# Fitting a helical minibinder to a DUF5318 protein

How do you cover exposed aromatic and aliphatic side chains without stranding the charges that lie among them? That was the problem at this site on a DUF5318 domain-containing protein from Actinomycetota, where strands bearing tyrosine, phenylalanine and valine sat beside loops and helices carrying acidic residues.

Target sequence: MSSSSVRRDQAPEIDLVLDPAKPRAILEFALERNSVLAAIRSSENLVEDPCDAHPYLLKAANFHGELTTRECPVCETQPLVELRYVYGKELGPYSGRIKSKFELDQMAYRHGNLKVFVVEVCTGCSWNYLIRSYAIGDGRARKPLRRSRDWLD

Starting minibinder, 85 residues: MSAKIKRYIKRKIIEELDEYFEAWENSNLDIFSLRLFLHLIFKNAKSHILRMGLSPEEKKDLLSWVDEMYEEILKELEEEAEEEQ

The two are predicted to dock like this:
């Protein structure tokens, strides 16, 4: 039984009327993240090396990472950065790209439904975790890549 | 007992994968991007196991089983990527 009673129960149309840039359908993975961290500190060897960020993820974090005030929970030597990957049918070949918070706010008013995945990364020790996902957009139906009036092209 | 827990974990993983795969099918993403998110989704699934009130031995068994599932899915995705050649 899925009782996402707090933020997950909202009808998408209701959220779309209020504020397209306000995150909806939020999934927070903080408890899962903390469970991994607790297991690393355990003597029972339940977690393999969690600092396993792919080199491409590290490169993206170095070039596009948005600095946070949170210290890396594993190495404790530097702050974490966040990456926001955005997906959506309307984005076509540009889906899956990294966008800043500012860019996403603007995109929310231009697109009906976008899914954002937030990944935290430590560029020092390669810790990485998918910490949340959410949706944005105004709910208006739009053509996937081009407007229906592209017949002039 | 163990079978029930495995069915629950598998269902949760499949639900998360279906959400991501729907996004991927509509976006022309390369196989690397899919592998990245598969890895991240499976890390979250393993965290569910870590939170369960199970013995360390039971947790290790489940984690190993999840790793096998991850490798099977990854193998299938790699085969699909080769078909595009």

All structures and outcomes here came from computational prediction, and nothing was measured at the bench. Each step was compared with the best design up to that point, which I call the template, and every swap was made in the binder.

## The loop before helix 2 and the supporting helix

The first step was Leu29Met, in the loop between binder helices 1 and 2, where leucine had no consistent partner on the target. The modelled interface deteriorated, and the binder could no longer be placed reliably. No lost leucine contact explained this, though a longer, more flexible side chain may have unsettled the loop.

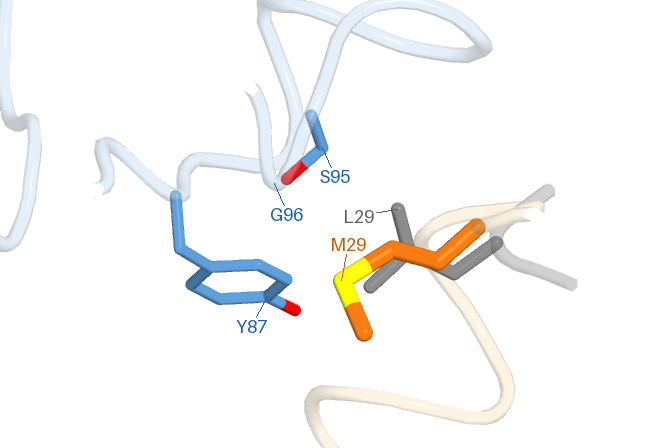
Leu29Met near target Tyr87, Ser95 and Gly96, with the old side chain in gray, the new one in orange and the target's residues in blue. In every panel, a dashed line is a polar contact in that particular model; the text goes by what most predictions agree on, which may be fewer bonds.

Leu63Thr changed a helix 3 residue that rested against target Leu46. The variant underperformed in silico and gave no dependable binding arrangement. Threonine is shorter and more polar, so it probably covered that hydrophobic target side chain poorly.

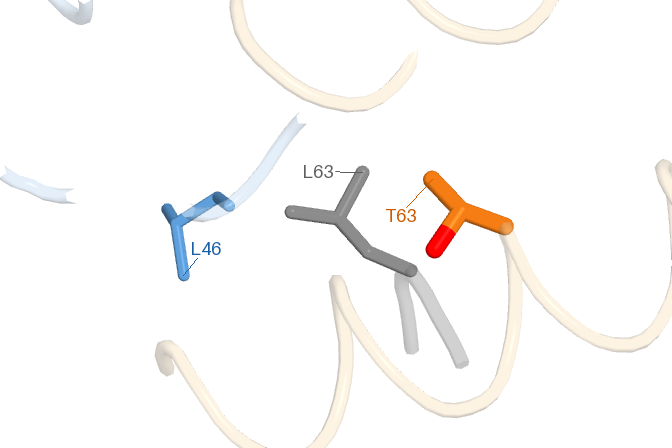
Leu63Thr beside target Leu46.

Leu29Thr returned to the loop leucine that lacked a regular contact. The modelled interface improved, and this design became the template. Threonine only grazed target Ser95, while binder Phe32, Phe37 and Leu40 lost their packing with target His54, Tyr87 and Leu130, respectively. The contacts therefore did not account for the gain. A compact, beta-branched residue may simply have suited the loop's shape.

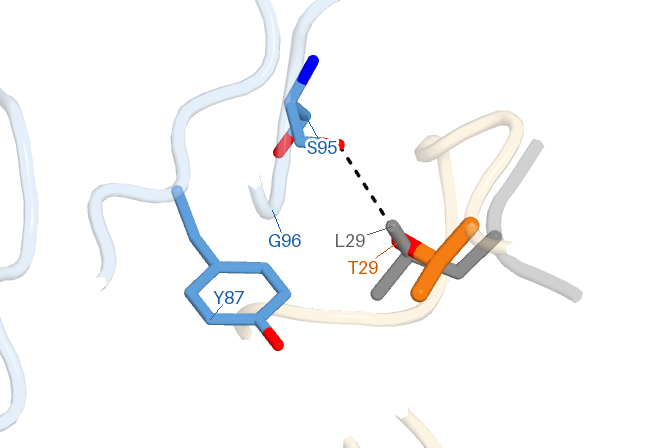
Leu29Thr with target Tyr87, Ser95 and Gly96.

## The central face of helix 2

Next came Thr29Ile/Leu36Val/His39Phe. In the template, Thr29 brushed target Ser95, Leu36 lay against target Leu57, and His39 hydrogen-bonded to target Asp52. The combination outperformed the template in silico, and all three swaps were carried forward.

Ile29 now settled against target Ser95, Val36 met target Tyr56 and Tyr85, and Phe39 spread across target Asp52, Ala53 and His54. Other contacts shifted too: binder Ser33 gained target Gly96, for example, while binder Ala23 left target Tyr87. Trading a hydrogen bond for broad ring packing may have helped, but no swap could be credited individually.

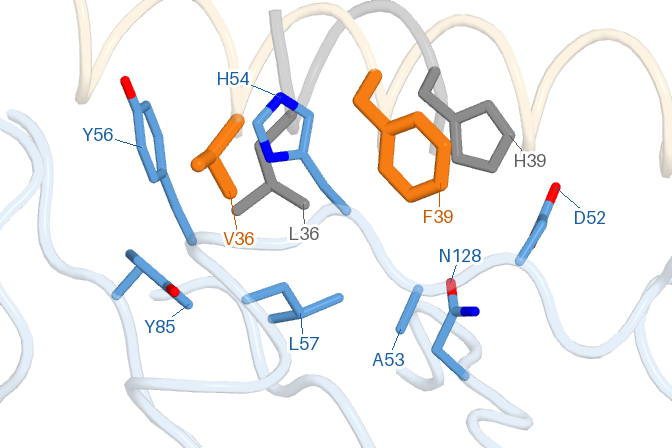
His39Phe and Leu36Val among target Asp52, Ala53, His54, Tyr56, Leu57, Tyr85 and Asn128.

Phe37Tyr added a hydroxyl to a binder ring that nestled against target Tyr87 and Phe117. The modelled interface deteriorated sharply, leaving no trustworthy pose. A buried hydroxyl needs a hydrogen-bond partner to repay the loss of water, and this aromatic patch perhaps offered neither a suitable partner nor the room.

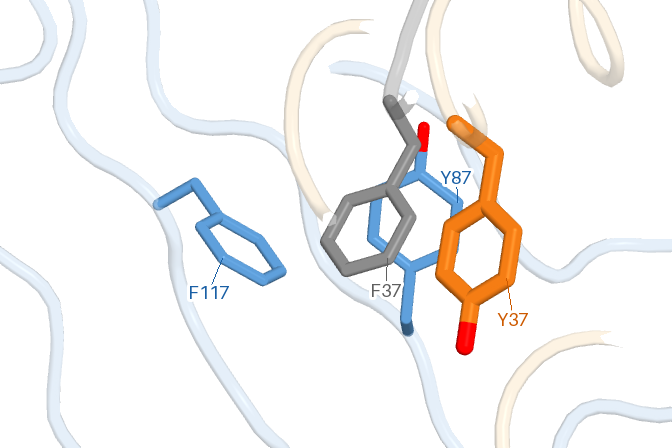
Phe37Tyr beside target Tyr87 and Phe117.

Phe39Met replaced the ring covering the target loop from Asp52 to His54. This swap underperformed badly in silico, and the binder's position became uncertain. Methionine is also hydrophobic, so the likely shortfall was shape, with a thin, flexible chain standing in for a broad surface.

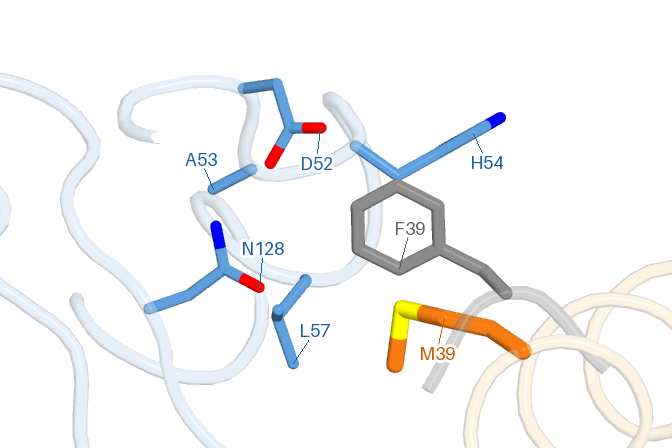
Phe39Met with target Asp52, Ala53, His54, Leu57 and Asn128.

Farther along helix 2, Asn44Asp altered a residue that leaned on target Phe29. A large deterioration of the modelled interface followed, with no reliable placement. Because the two side chains are almost the same size, charge was the probable cause: a carboxylate is costly to shield from water against an aromatic ring.

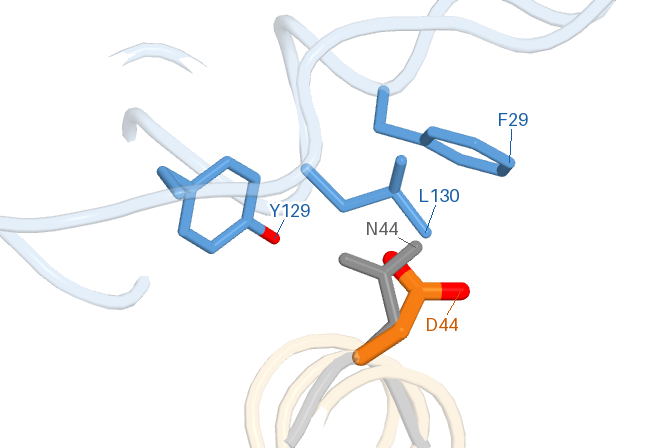
Asn44Asp, laid onto the earlier design's pose, near target Phe29, Tyr129 and Leu130.

## Along helix 2 and its neighbours

Ile29Ala/Phe39Leu/Arg51Tyr changed the residues touching target Ser95, the target's Asp52 to His54 loop, and target Leu31 and Glu32, respectively. The modelled interface was essentially unchanged, so the template stayed.

Ala29 only skimmed target Ser95, Leu39 kept target His54, and Tyr51 had the same packing partners as the arginine. Binder Val36 gained target His54 and binder His48 gained target Phe29, while some other contacts lapsed. These positions seemed to allow some latitude, with branched leucine perhaps filling the space at 39 better than methionine, although the swaps could also have offset one another.

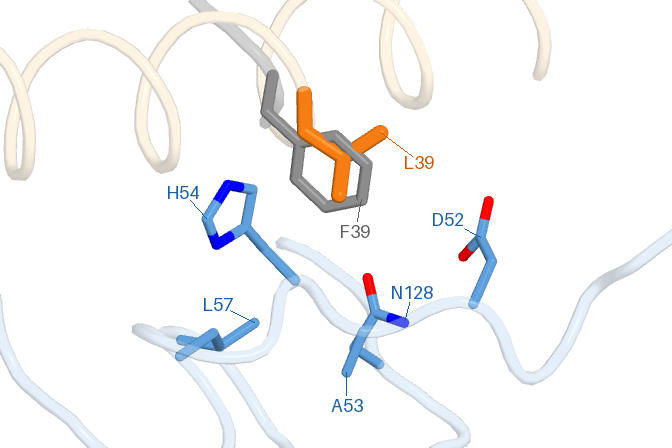
Phe39Leu with target Asp52, Ala53, His54, Leu57 and Asn128.

Phe32Tyr/His48Phe/Lys59Leu involved binder residues that lay against target Tyr56, Glu32 and Leu46, in that order. In silico, the variant underperformed by a wide margin, and no convincing complex emerged. Putting a nonpolar ring in place of histidine beside a glutamate was one plausible cost, but any of the three could have been responsible.

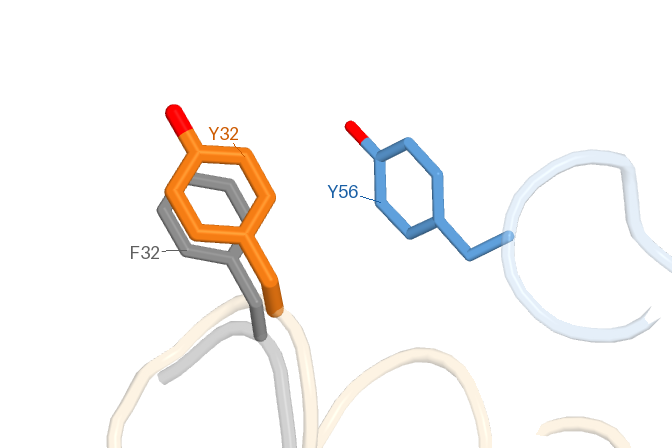
Phe32Tyr next to target Tyr56.

The following step was Ile29Leu/Phe39Asn/Lys43Tyr. Ile29 had touched target Ser95, and Phe39 had covered target Asp52 to His54. Lys43 had formed a salt bridge with target Asp52 and hydrogen bonds to the target's Pro50 backbone and Asn128 backbone and side chain.

The modelled interface deteriorated severely, and the binder found no well-defined position. Tyrosine cannot reproduce the charged network of a lysine ammonium group, which made that swap a natural suspect. However, the ring at 39 and the beta-branching at 29 disappeared at the same time.

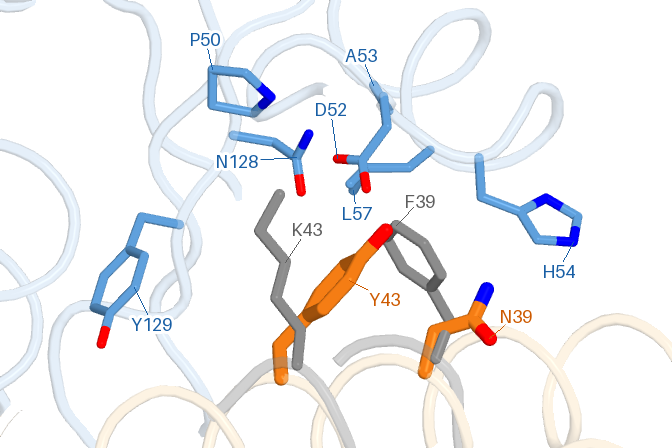
Lys43Tyr and Phe39Asn, laid onto the earlier design's pose, with target residues including Pro50, Asp52, His54 and Asn128.

Glu22His/Leu40His/Lys60Arg touched all three binder helices. Glu22 had no lasting contact, Leu40 sat on target Val119, and Lys60 lay along target Leu46 while hydrogen-bonding to the backbone of target Glu44. This design greatly underperformed the template in silico and could not be positioned with confidence. A polar imidazole over a hydrophobic strand seemed the likeliest problem, although it was not tested alone.

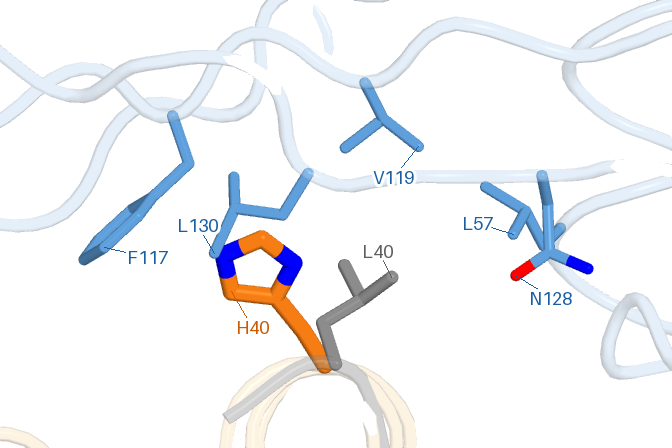
Leu40His, laid onto the earlier design's pose, among target Leu57, Phe117, Val119, Asn128 and Leu130.

Leu40Val changed only the leucine resting on target Val119. The modelled interface deteriorated steeply, with no credible pose to inspect. Hydrophobicity was apparently not enough here. Valine has less reach than leucine and is less comfortable in a helix, and either could have mattered.

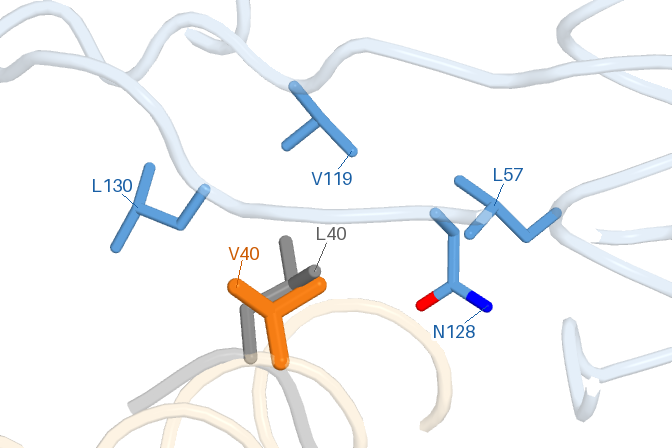
Leu40Val with target Leu57, Val119, Asn128 and Leu130.

## The flanks of the interface

In Glu16Gln/Tyr20Arg/Ser47Asp, the first two swaps fell on helix 1, where Glu16 had no regular partner and Tyr20 contacted target Phe117. Ser47, on helix 2, touched target Glu32 and hydrogen-bonded to target Tyr129. The variant underperformed in silico.

Gln16 still made no steady contact. Arg20 lay against target Tyr87 and Phe117 but came close to the positive charge of target Lys115. Asp47 kept the hydrogen bond and touched target Val36, while binder Leu50 lost target Val36 and Ala39, and binder Asp67 approached target Glu48. Repulsion between like charges and looser packing may both have contributed.

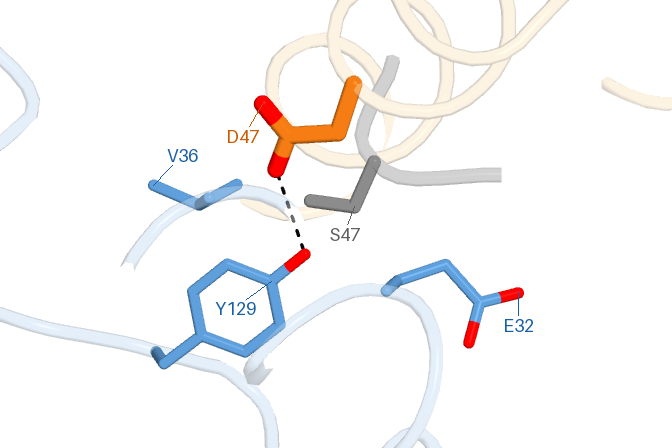
Ser47Asp with target Glu32, Val36 and Tyr129.

Lys60Ala shortened the helix 3 side chain that reached target Leu46 and the backbone of target Glu44. Here the modelled interface deteriorated. Alanine made no hydrogen bond and scarcely reached target Leu46, and binder Leu50 lost target Ala39. New contacts between binder Arg35 and target Tyr56 apparently did not make up for the looser flank.

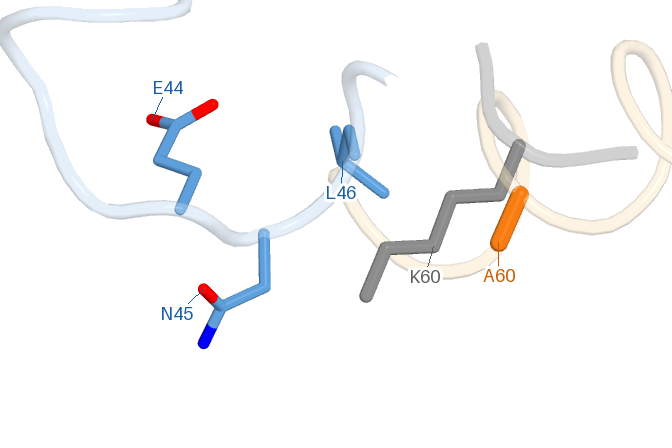
Lys60Ala beside target Glu44, Asn45 and Leu46.

## Around target His54 and Tyr56

Phe39Trp enlarged the ring lying across target Asp52, Ala53 and His54. Tryptophan underperformed phenylalanine in silico. It covered the same residues, but binder Lys43 lost its hydrogen bonds to the backbones of target Pro50 and Asn128. The bulkier ring probably disturbed the lysine, one helical turn away.

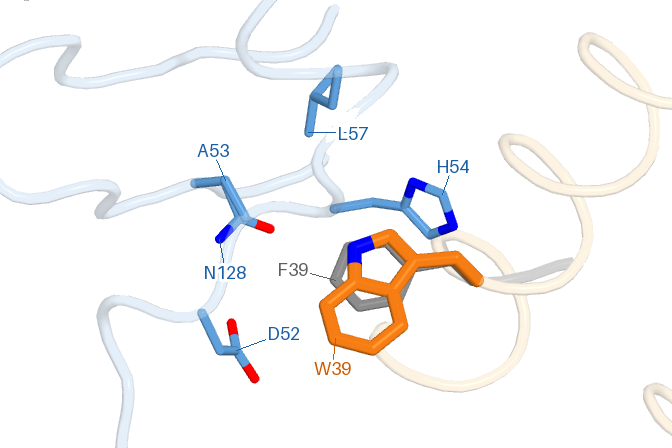
Phe39Trp with target Asp52, Ala53, His54, Leu57 and Asn128.

Phe32Met/Phe39Tyr/Arg51Pro replaced the ring on target Tyr56, the ring on the target's Asp52 loop, and the arginine against target Leu31 and Glu32. The modelled interface deteriorated drastically, and the binding geometry was left unresolved. Proline lacks the backbone hydrogen a helix relies on and may have distorted the end of helix 2, but the effects of the two ring swaps could not be separated from it.

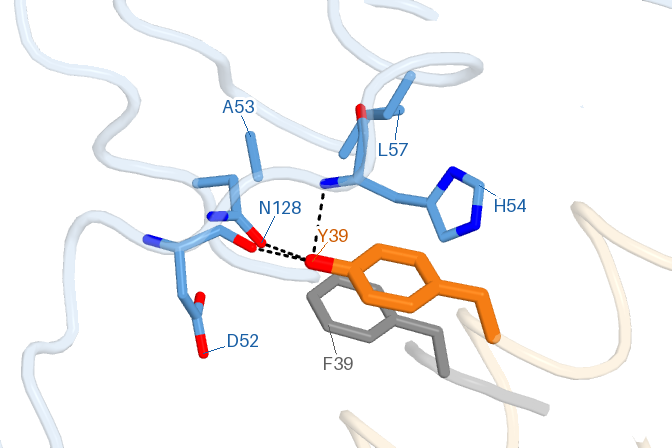
Phe39Tyr among target Asp52, Ala53, His54, Leu57 and Asn128.

Arg35Tyr changed a helix 2 residue that made only glancing contact with target His54 and Tyr56. It outperformed the template by a wide margin in silico and was kept.

Tyr35 packed against target Tyr56. Elsewhere, binder Glu19 gained packing and a hydrogen bond with target Tyr87, binder Phe37 regained target Tyr85, and binder Ser47 lost target Glu32. A fairly rigid ring probably made a better partner for the target tyrosine than a mobile arginine, and may have helped seat the rest of the binder.

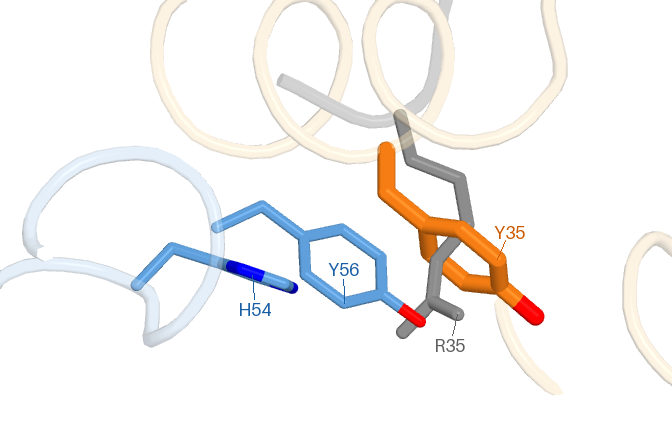
Arg35Tyr beside target His54 and Tyr56.

## The whole interface

The best design overall carried Leu29Ile/Arg35Tyr/Leu36Val/His39Phe. It far outperformed the starting minibinder in silico, and its interface was predicted with confidence.

Its sequence: MSAKIKRYIKRKIIEELDEYFEAWENSNIDIFSLYVFLFLIFKNAKSHILRMGLSPEEKKDLLSWVDEMYEEILKELEEEAEEEQ

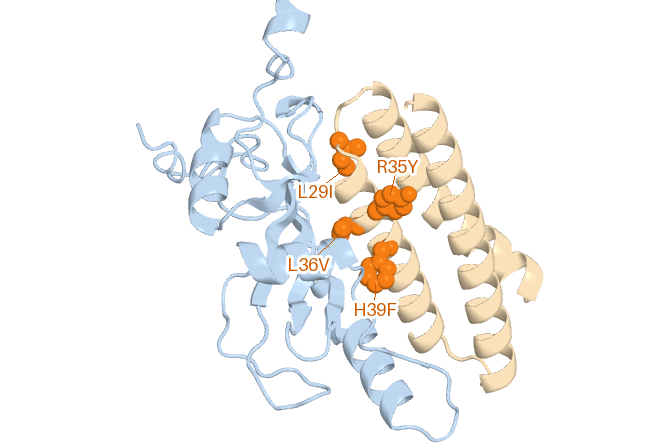
The whole final complex, with the target in pale blue, the binder in pale orange and the side chains that differ from the start as orange spheres.

For this target, the predictions favored a binder whose helix 2 presented closely fitted hydrophobic side chains. Phe32 and Tyr35 met target Tyr56, Val36 touched target Tyr56, Leu57 and Tyr85, Phe37 joined target Tyr85, Tyr87 and Phe117, and Leu40 reached target Val119. Phenylalanine suited position 39 over the target's Asp52 loop, with leucine tolerated in one combination.

Around that core, the favored design kept Lys43 paired with target Asp52, a neutral residue at 44, Ser47 bonded to target Tyr129, and His48 and Arg51 facing target Glu32. Of these, only position 44 was tested alone. Helix 3 did better with the longer Leu63 and Lys60 near target Leu46, and loop position 29 appeared to prefer a small or beta-branched residue.

The predictions argued against a hydroxyl on the ring at 37, methionine at 29 or 39, tryptophan at 39, a carboxylate at 44, and shorter side chains at 40, 60 or 63. With less certainty, they also discouraged histidine at 40, proline within helix 2, and a positive charge beside target Lys115.